# Variants of a minibinder against an HTH LytTR-type domain-containing protein

The target was an HTH LytTR-type domain-containing protein.

Target sequence: MKVEVHIDPHFQEEAVTITAPTLSARVEQVRDFVEMLDQKERLRAKKEGETYLVEARLFHRFYIENRQVVGETKDDHFILTGPLYQVSEDLPSYFLKISQSEIINTKEIDHLHFTTSGSVQIYLKNGSLAYSSRRYLKAIKEKLS

Starting binder sequence: GEWTYTLNLPNGYTVTVSAEADDEDDDDPEIEIEVRNGSSDIEFLALDINDDKDDDGDVKTTITIIVKYDGKTYTITVIYSSKKKEFTFTATVQ

All structures and effects described here came from computation, and none was measured in the laboratory.

1. The first round changed L to Y at binder positions 45 and 47, both in strand 4. L45 had rested against the target's L144, and L47 against its F114 and L137. Predicted affinity held steady, and the starting sequence remained the working design. Y45 reached the target's L96 as well as L144, while Y47 kept L137 but exchanged F114 for K141. Binder I49 lost contact with target T116. Gains and losses in packing may have balanced.

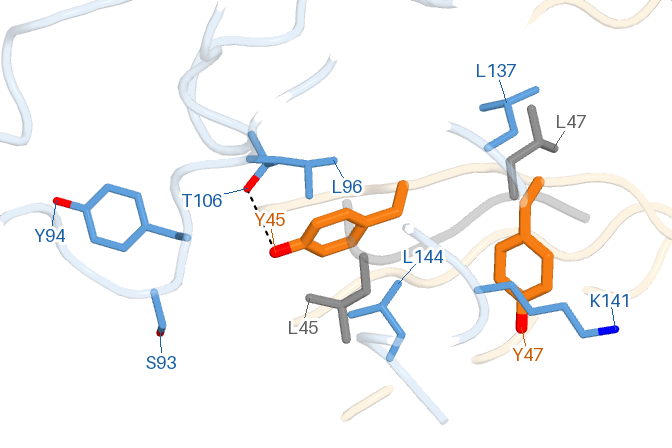
L to Y at positions 45 and 47, with old side chains in gray, new ones in orange, and target residues including L96, L137, K141 and L144 in blue. Only one of the repeated predictions is pictured each time, with dashes for its possible hydrogen bonds; the description keeps to bonds found in a majority of the models.

2. Next came L to I at position 47 and T to S at position 64. L47 had lain against the target's F114 and L137, whereas T64, in strand 5, only grazed its K141. With no real change in predicted binding, neither mutation was kept. I47 retained both hydrophobic partners and added a backbone hydrogen bond to target K138, and S64 stayed peripheral. The similar side chains probably did much the same work.

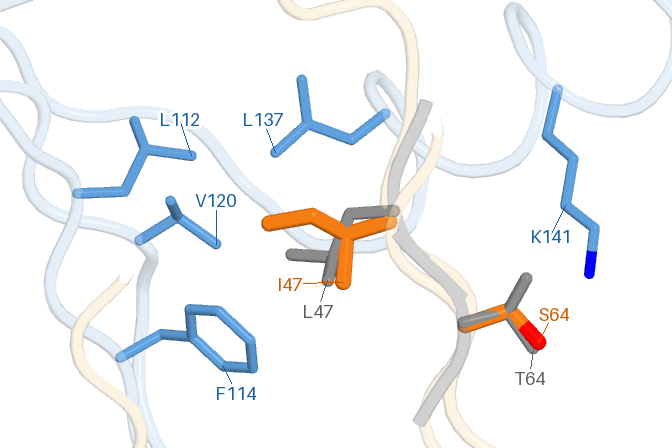
L to I at position 47 and T to S at position 64, with target F114, L137 and K141.

3. Strand 3 received E to Q at position 32 and E to G at position 34. E32 had hydrogen-bonded to the target's H113 and touched T115, and E34 had leaned on its H111. Predicted affinity fell, and the pair was dropped. Q32 kept only T115, and G34 made almost no contact. Acidic side chains may suit these two histidines, although the cost could not be divided between the mutations.

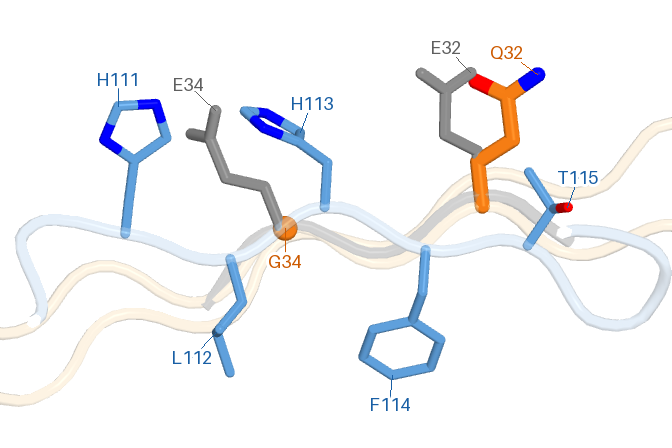
E to Q at position 32 and E to G at position 34, with target H111, H113 and T115.

4. This round paired I to Q at position 31 with E to P at position 43. I31 had held the target's T116 through packing and backbone hydrogen bonds, and E43 had lain against its Y94 and K107. The combination was predicted to diminish binding and was set aside. Q31 added a hydrogen bond to T116, but P43 largely left its partners. Among several gains and losses elsewhere, binder N37 lost its backbone bond to target D110. Proline, rigid and lacking an amide hydrogen, may have distorted the start of strand 4.

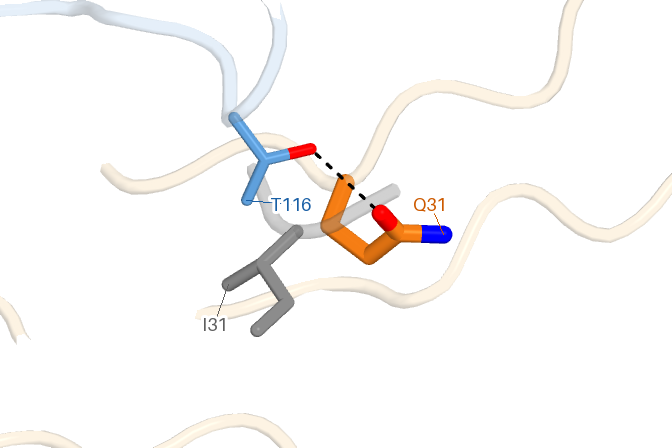
I to Q at position 31, beside target T116.

5. The mutations were E to Y at position 30 and L to F at position 47. E30 had hydrogen-bonded to the target's T115, T116 and S117, while L47 touched its F114 and L137. Predicted affinity declined, so the working design stood. Y30 rested on T115 without those bonds, and F47 contacted the target's L112, I122 and L137. Since position 47 had already accepted an aromatic ring in round 1, the lost polar network was the likelier cause.

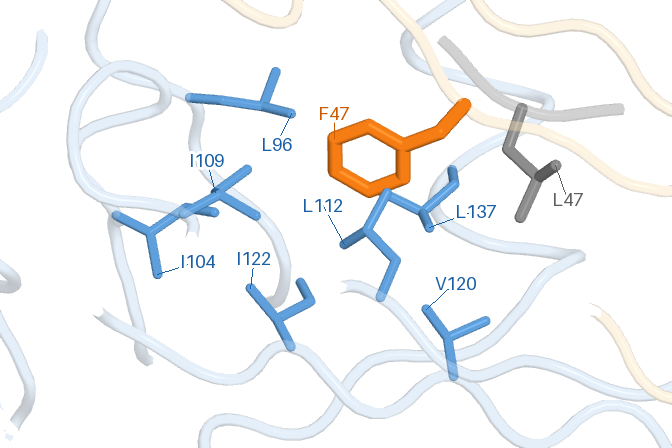
L to F at position 47, with target L112, V120, I122 and L137.

6. Two strand 3 residues were replaced, I to T at position 31 and I to F at position 33. They had engaged the target's T116 and F114, respectively, through both packing and backbone pairing. Predicted affinity fell sharply, and both isoleucines stayed. The pairing survived and F33 reached T116 too, but position 31 lost one hydrogen bond, and binder E32 and I49 lost their packing on target T115 and T116. A bulky ring beside a smaller, more polar residue may have spoiled a close fit.

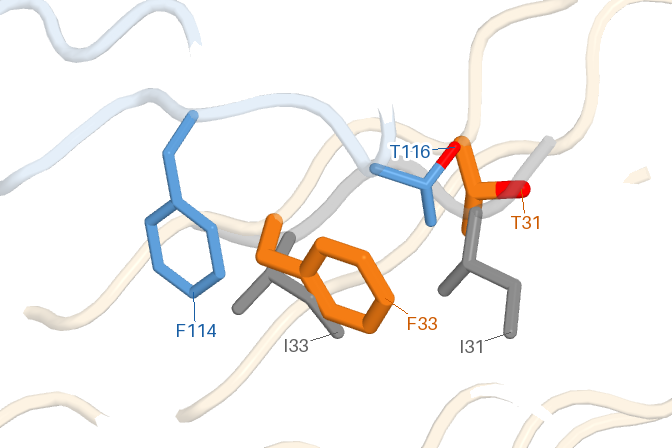
I to T at position 31 and I to F at position 33, with target F114 and T116.

7. E to W at position 34 accompanied D to E at position 48. E34 had touched the target's H111, and D48 had formed a salt bridge with its K138. The variant was predicted to bind about as well as the working design and was not adopted. W34 lay against target H113, E48 touched K138 without the bridge, and binder L47 gained target V120. Neither original side chain appeared essential, which pointed toward position 32 as the source of the loss in round 3.

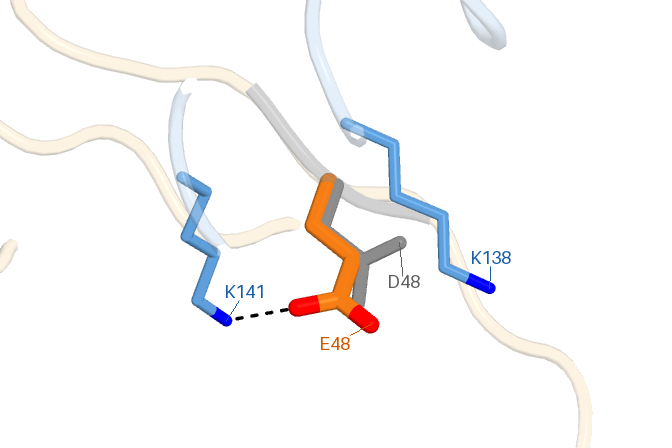
D to E at position 48, with target K138 and K141.

8. The round combined E to G at position 30 with F to I at position 44. E30 had bonded to the target's T115, T116 and S117, and F44 had nestled among its L96, I109 and L112, with a backbone bond to T106. Predicted binding weakened, and the mutations were discarded. Both new residues scarcely reached the target, and binder I31 lost a hydrogen bond to T116. Either site could have been responsible: glycine offers no polar side chain, and isoleucine lacks the reach of a phenyl ring.

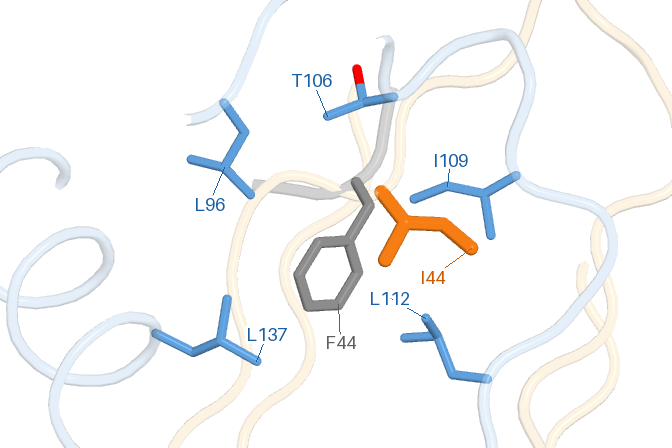
F to I at position 44, with target L96, T106, I109 and L112.

9. N to F at position 37 was tested with L to P at position 47. N37 had made only a backbone bond to the target's D110, and L47 had touched its F114 and L137. Predicted affinity was essentially unchanged, leaving the working design in place. F37 kept the bond and added packing against target I109 and L112. P47 retained F114, while binder A46 picked up L137. Both mutations may have been neutral, or a gain from the ring may have offset a cost of proline within a strand.

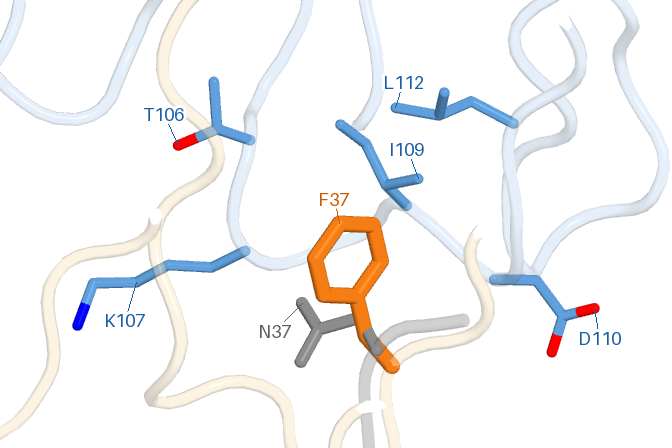
N to F at position 37, with target I109, D110 and L112.

10. The next pair was R to G at position 36 and L to M at position 45. R36 had formed a salt bridge with the target's D110 and lain along H111, and L45 had touched its L144. Predicted binding neither rose nor fell appreciably, and the pair was not retained. G36 gave up nearly all contact, M45 kept L144, and binder L47 gained target V120. The salt bridge seemed to contribute little, as is common when water competes for the charges.

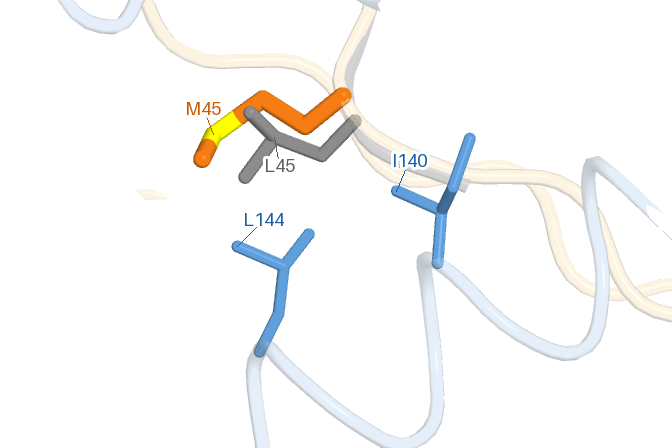
L to M at position 45, with target I140 and L144.

11. Strand 4 received A to G at position 46 and D to Q at position 51. A46 had rested against the target's K141, while D51 had no consistent partner. Predicted affinity rose, and this variant became the working design. G46 only brushed the target's L137 and A139, and Q51 made no lasting contact, so the contacts did not explain the gain. Removing a methyl group might have let the strand settle closer, or removing a charge might have helped. Neither mutation was tested alone.

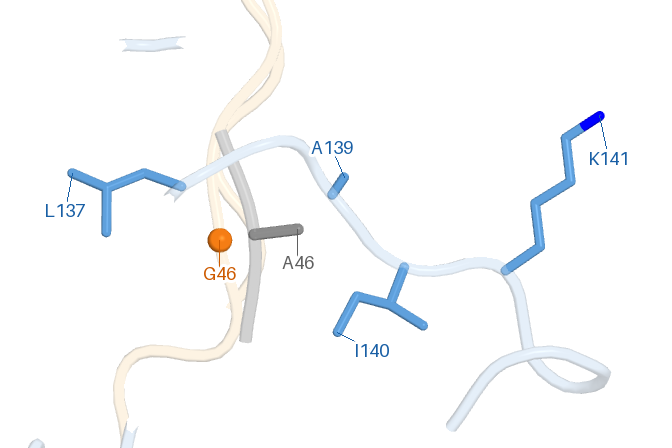
A to G at position 46, with target L137, A139 and K141.

12. On that background came E to Q at position 32 and I to Y at position 49. E32 had engaged the target's H113 and T115, and I49 its F114, T116 and R134. The mutations were predicted to diminish binding and were left behind. Q32 again lost H113. Y49 gave up F114 but formed hydrogen bonds with T116 and R134. Binder D48 gained a salt bridge to R134, and F44 lost its bond to target T106. The added polar contacts apparently did not repay these losses.

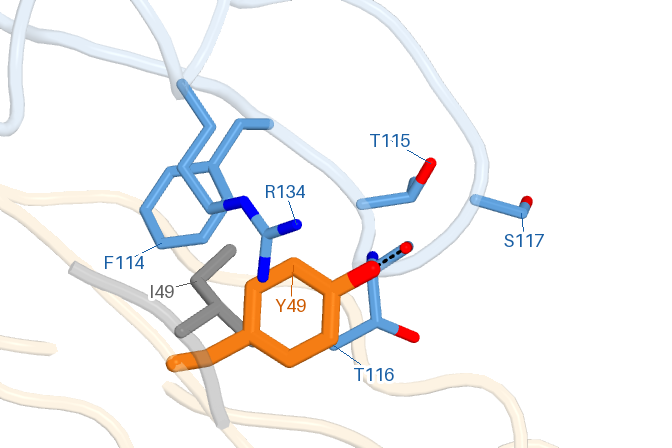
I to Y at position 49, with target F114, T116 and R134.

13. P to D at position 29 was joined by F to V at position 44. P29, in a loop, had hardly met the target's T116, whereas F44 sat against its L96, I109 and L112. A fall in predicted affinity left the working design unchanged. D29 remained marginal and V44 made only glancing contacts, although binder D48 and T64 gained target K141. As in round 8, a short branched side chain probably could not fill the space left by the ring.

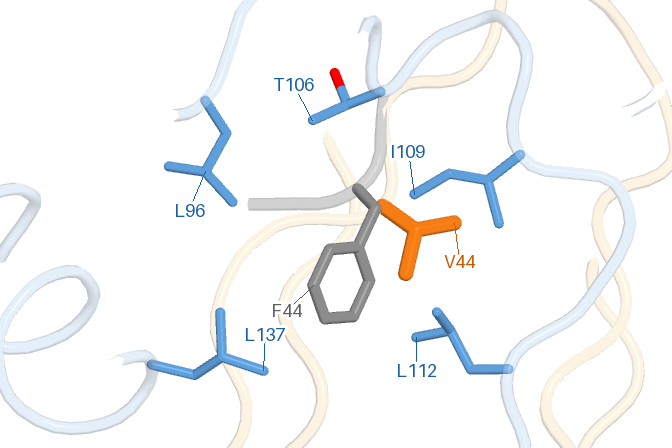
F to V at position 44, with target L96, I109 and L112.

14. This round made E to V at position 32 and R to V at position 36. E32 had hydrogen-bonded to the target's H113, and R36 had paired with its charged D110. Predicted affinity dropped steeply, and neither valine was kept. Both interactions vanished, leaving packing against target T115 and H111. Binder E30 and F44 each lost a hydrogen bond, while N37 gained one. Because R36 had been dispensable in round 10, the loss of E32 was the stronger suspect, perhaps compounded by the second valine.

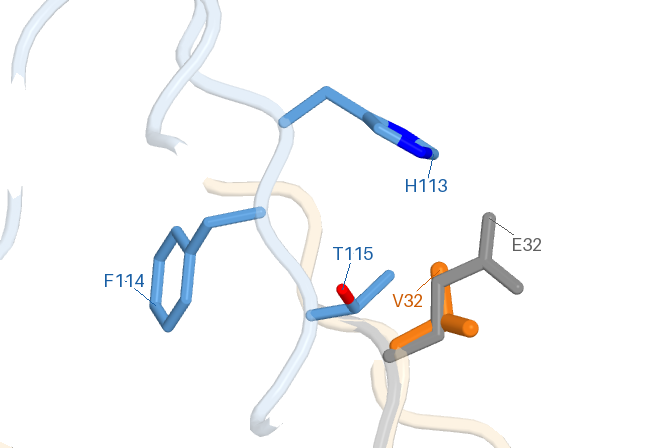
E to V at position 32, with target H113, F114 and T115.

15. Two neighbors changed together, E to R at position 43 and F to S at position 44. E43 had touched the target's Y94 and K107, and F44 had covered its L96, I109 and L112. The pair was predicted to diminish binding greatly and was rejected. The binder could no longer be placed reliably on the target, so no new contacts could be assigned. Serine would plausibly leave the hydrophobic patch uncovered, and arginine might repel K107.

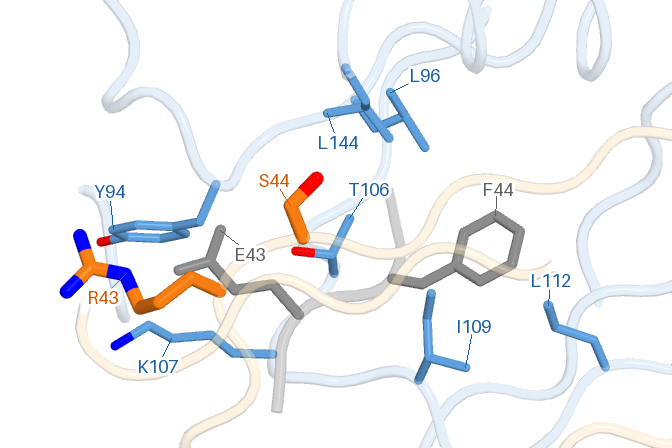
E to R at position 43 and F to S at position 44, with target Y94, L96, K107, I109 and L112.

16. I to T at position 42 was combined with F to D at position 44. The loop residue I42 had only skimmed the target's T106 and K107, while F44 occupied the patch formed by its L96, I109 and L112. Predicted affinity fell far below that of the working design, which was retained. No dependable bound arrangement emerged. The cost of burying a carboxylate among hydrophobic side chains was a likely reason, though a contribution from T42 could not be excluded.

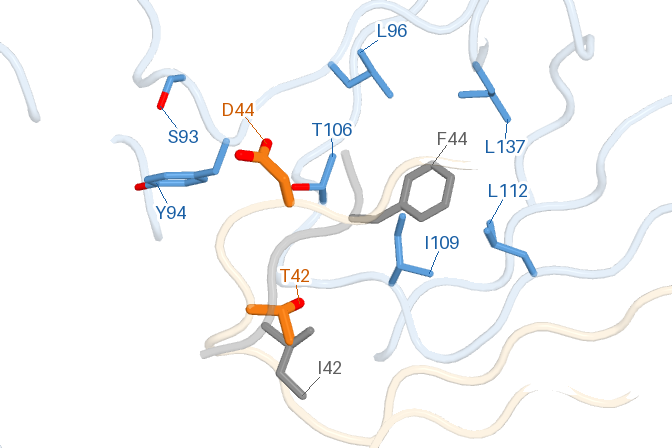
I to T at position 42 and F to D at position 44, overlaid on the earlier design's pose, with target L96, T106, I109 and L112.

17. The mutations here were D to Y at position 48 and T to D at position 61. D48 had lain against the target's K138, and T61, in strand 5, had grazed its T116. Binding was predicted to weaken, and neither was carried forward. Y48 touched target K138 and K141 and bonded to the backbone of K138, while D61 stayed marginal. Binder F44, however, lost its contacts with target L96 and T106, suggesting that a local gain came at the expense of fit elsewhere.

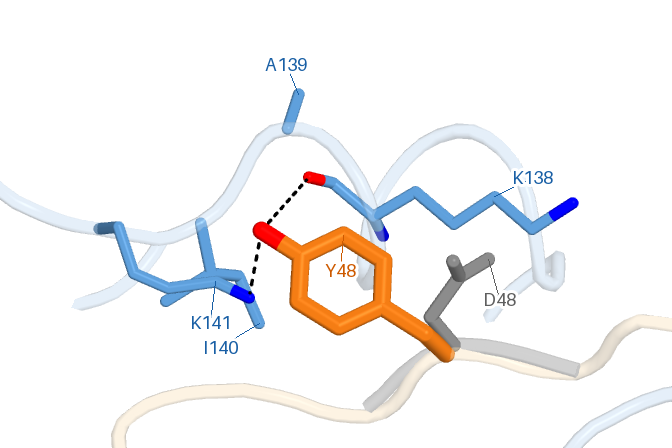
D to Y at position 48, with target K138, A139 and K141.

18. D to P at position 26 was paired with N to F at position 37. D26 lay in a loop with no regular target partner, and N37 had bonded through its backbone to the target's D110. The pair was predicted to boost binding and entered the working design. F37 preserved that bond and packed against target I109 and L112, while binder F44 gained target L137 and lost its bond to T106. Broader hydrophobic coverage was a plausible cause, but F37 had brought no net gain alongside P47 in round 9, and P26 might have helped by stiffening its loop.

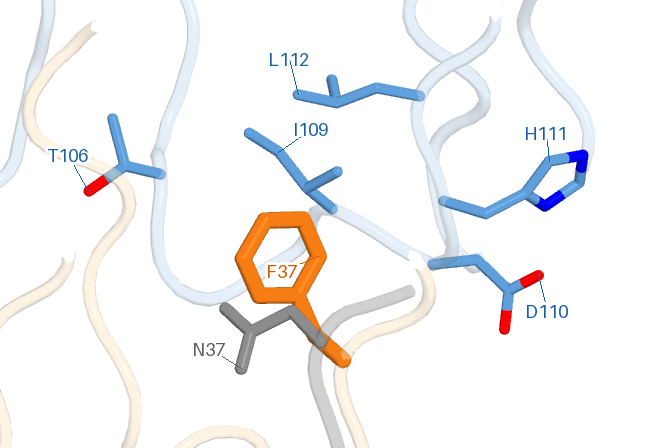
N to F at position 37, with target I109, D110, H111 and L112.

The best design overall came from round 18, with a confidently modelled interface and a predicted affinity far above that of the start. It carried D to P at position 26, N to F at position 37, A to G at position 46 and D to Q at position 51.

Final binder sequence: GEWTYTLNLPNGYTVTVSAEADDEDPDDPEIEIEVRFGSSDIEFLGLDINQDKDDDGDVKTTITIIVKYDGKTYTITVIYSSKKKEFTFTATVQ

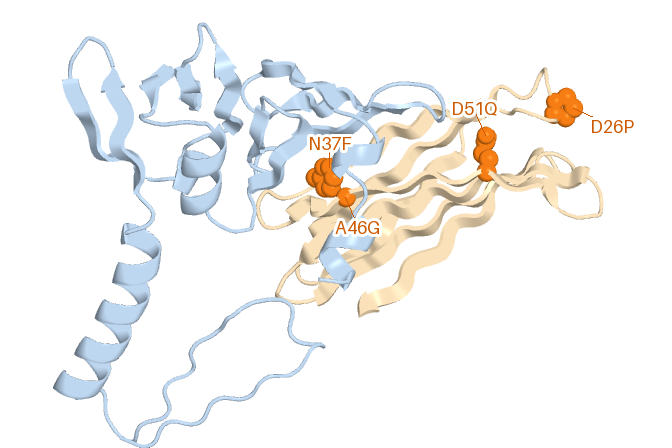
The whole final complex, with the target in pale blue, the binder in pale orange, and side chains that differ from the start as orange spheres.

The predictions favored a binder whose strand 3 ran along the target's residues 110 to 116, with backbone bonds from binder positions 31, 33, 35 and 37. Along that strand they preferred glutamate at position 30 for the target's T115 and S117, glutamate at position 32 for its H113, and isoleucines at positions 31 and 33. They also favored a large hydrophobic ring at binder position 44 against the target's L96, I109 and L112, joined in the best design by a second at position 37. Aliphatic residues at binder positions 33, 47, 49 and 63 surrounded target F114. Beside G46, the final binder's L47 formed backbone bonds with target L137 and K138.

The clearest thing to avoid was a smaller residue at position 44: variants with aliphatic replacements lost predicted affinity, and those with polar or charged ones lost far more. Every variant that replaced binder E30, I31, E32 or I33 also fared worse, and extra hydrogen bonds from tyrosine at position 48 or 49 did not rescue the variants that carried them. Positions 34, 36, 45 and 47 appeared more tolerant. Because every round changed two residues, these preferences for single positions remained inferences.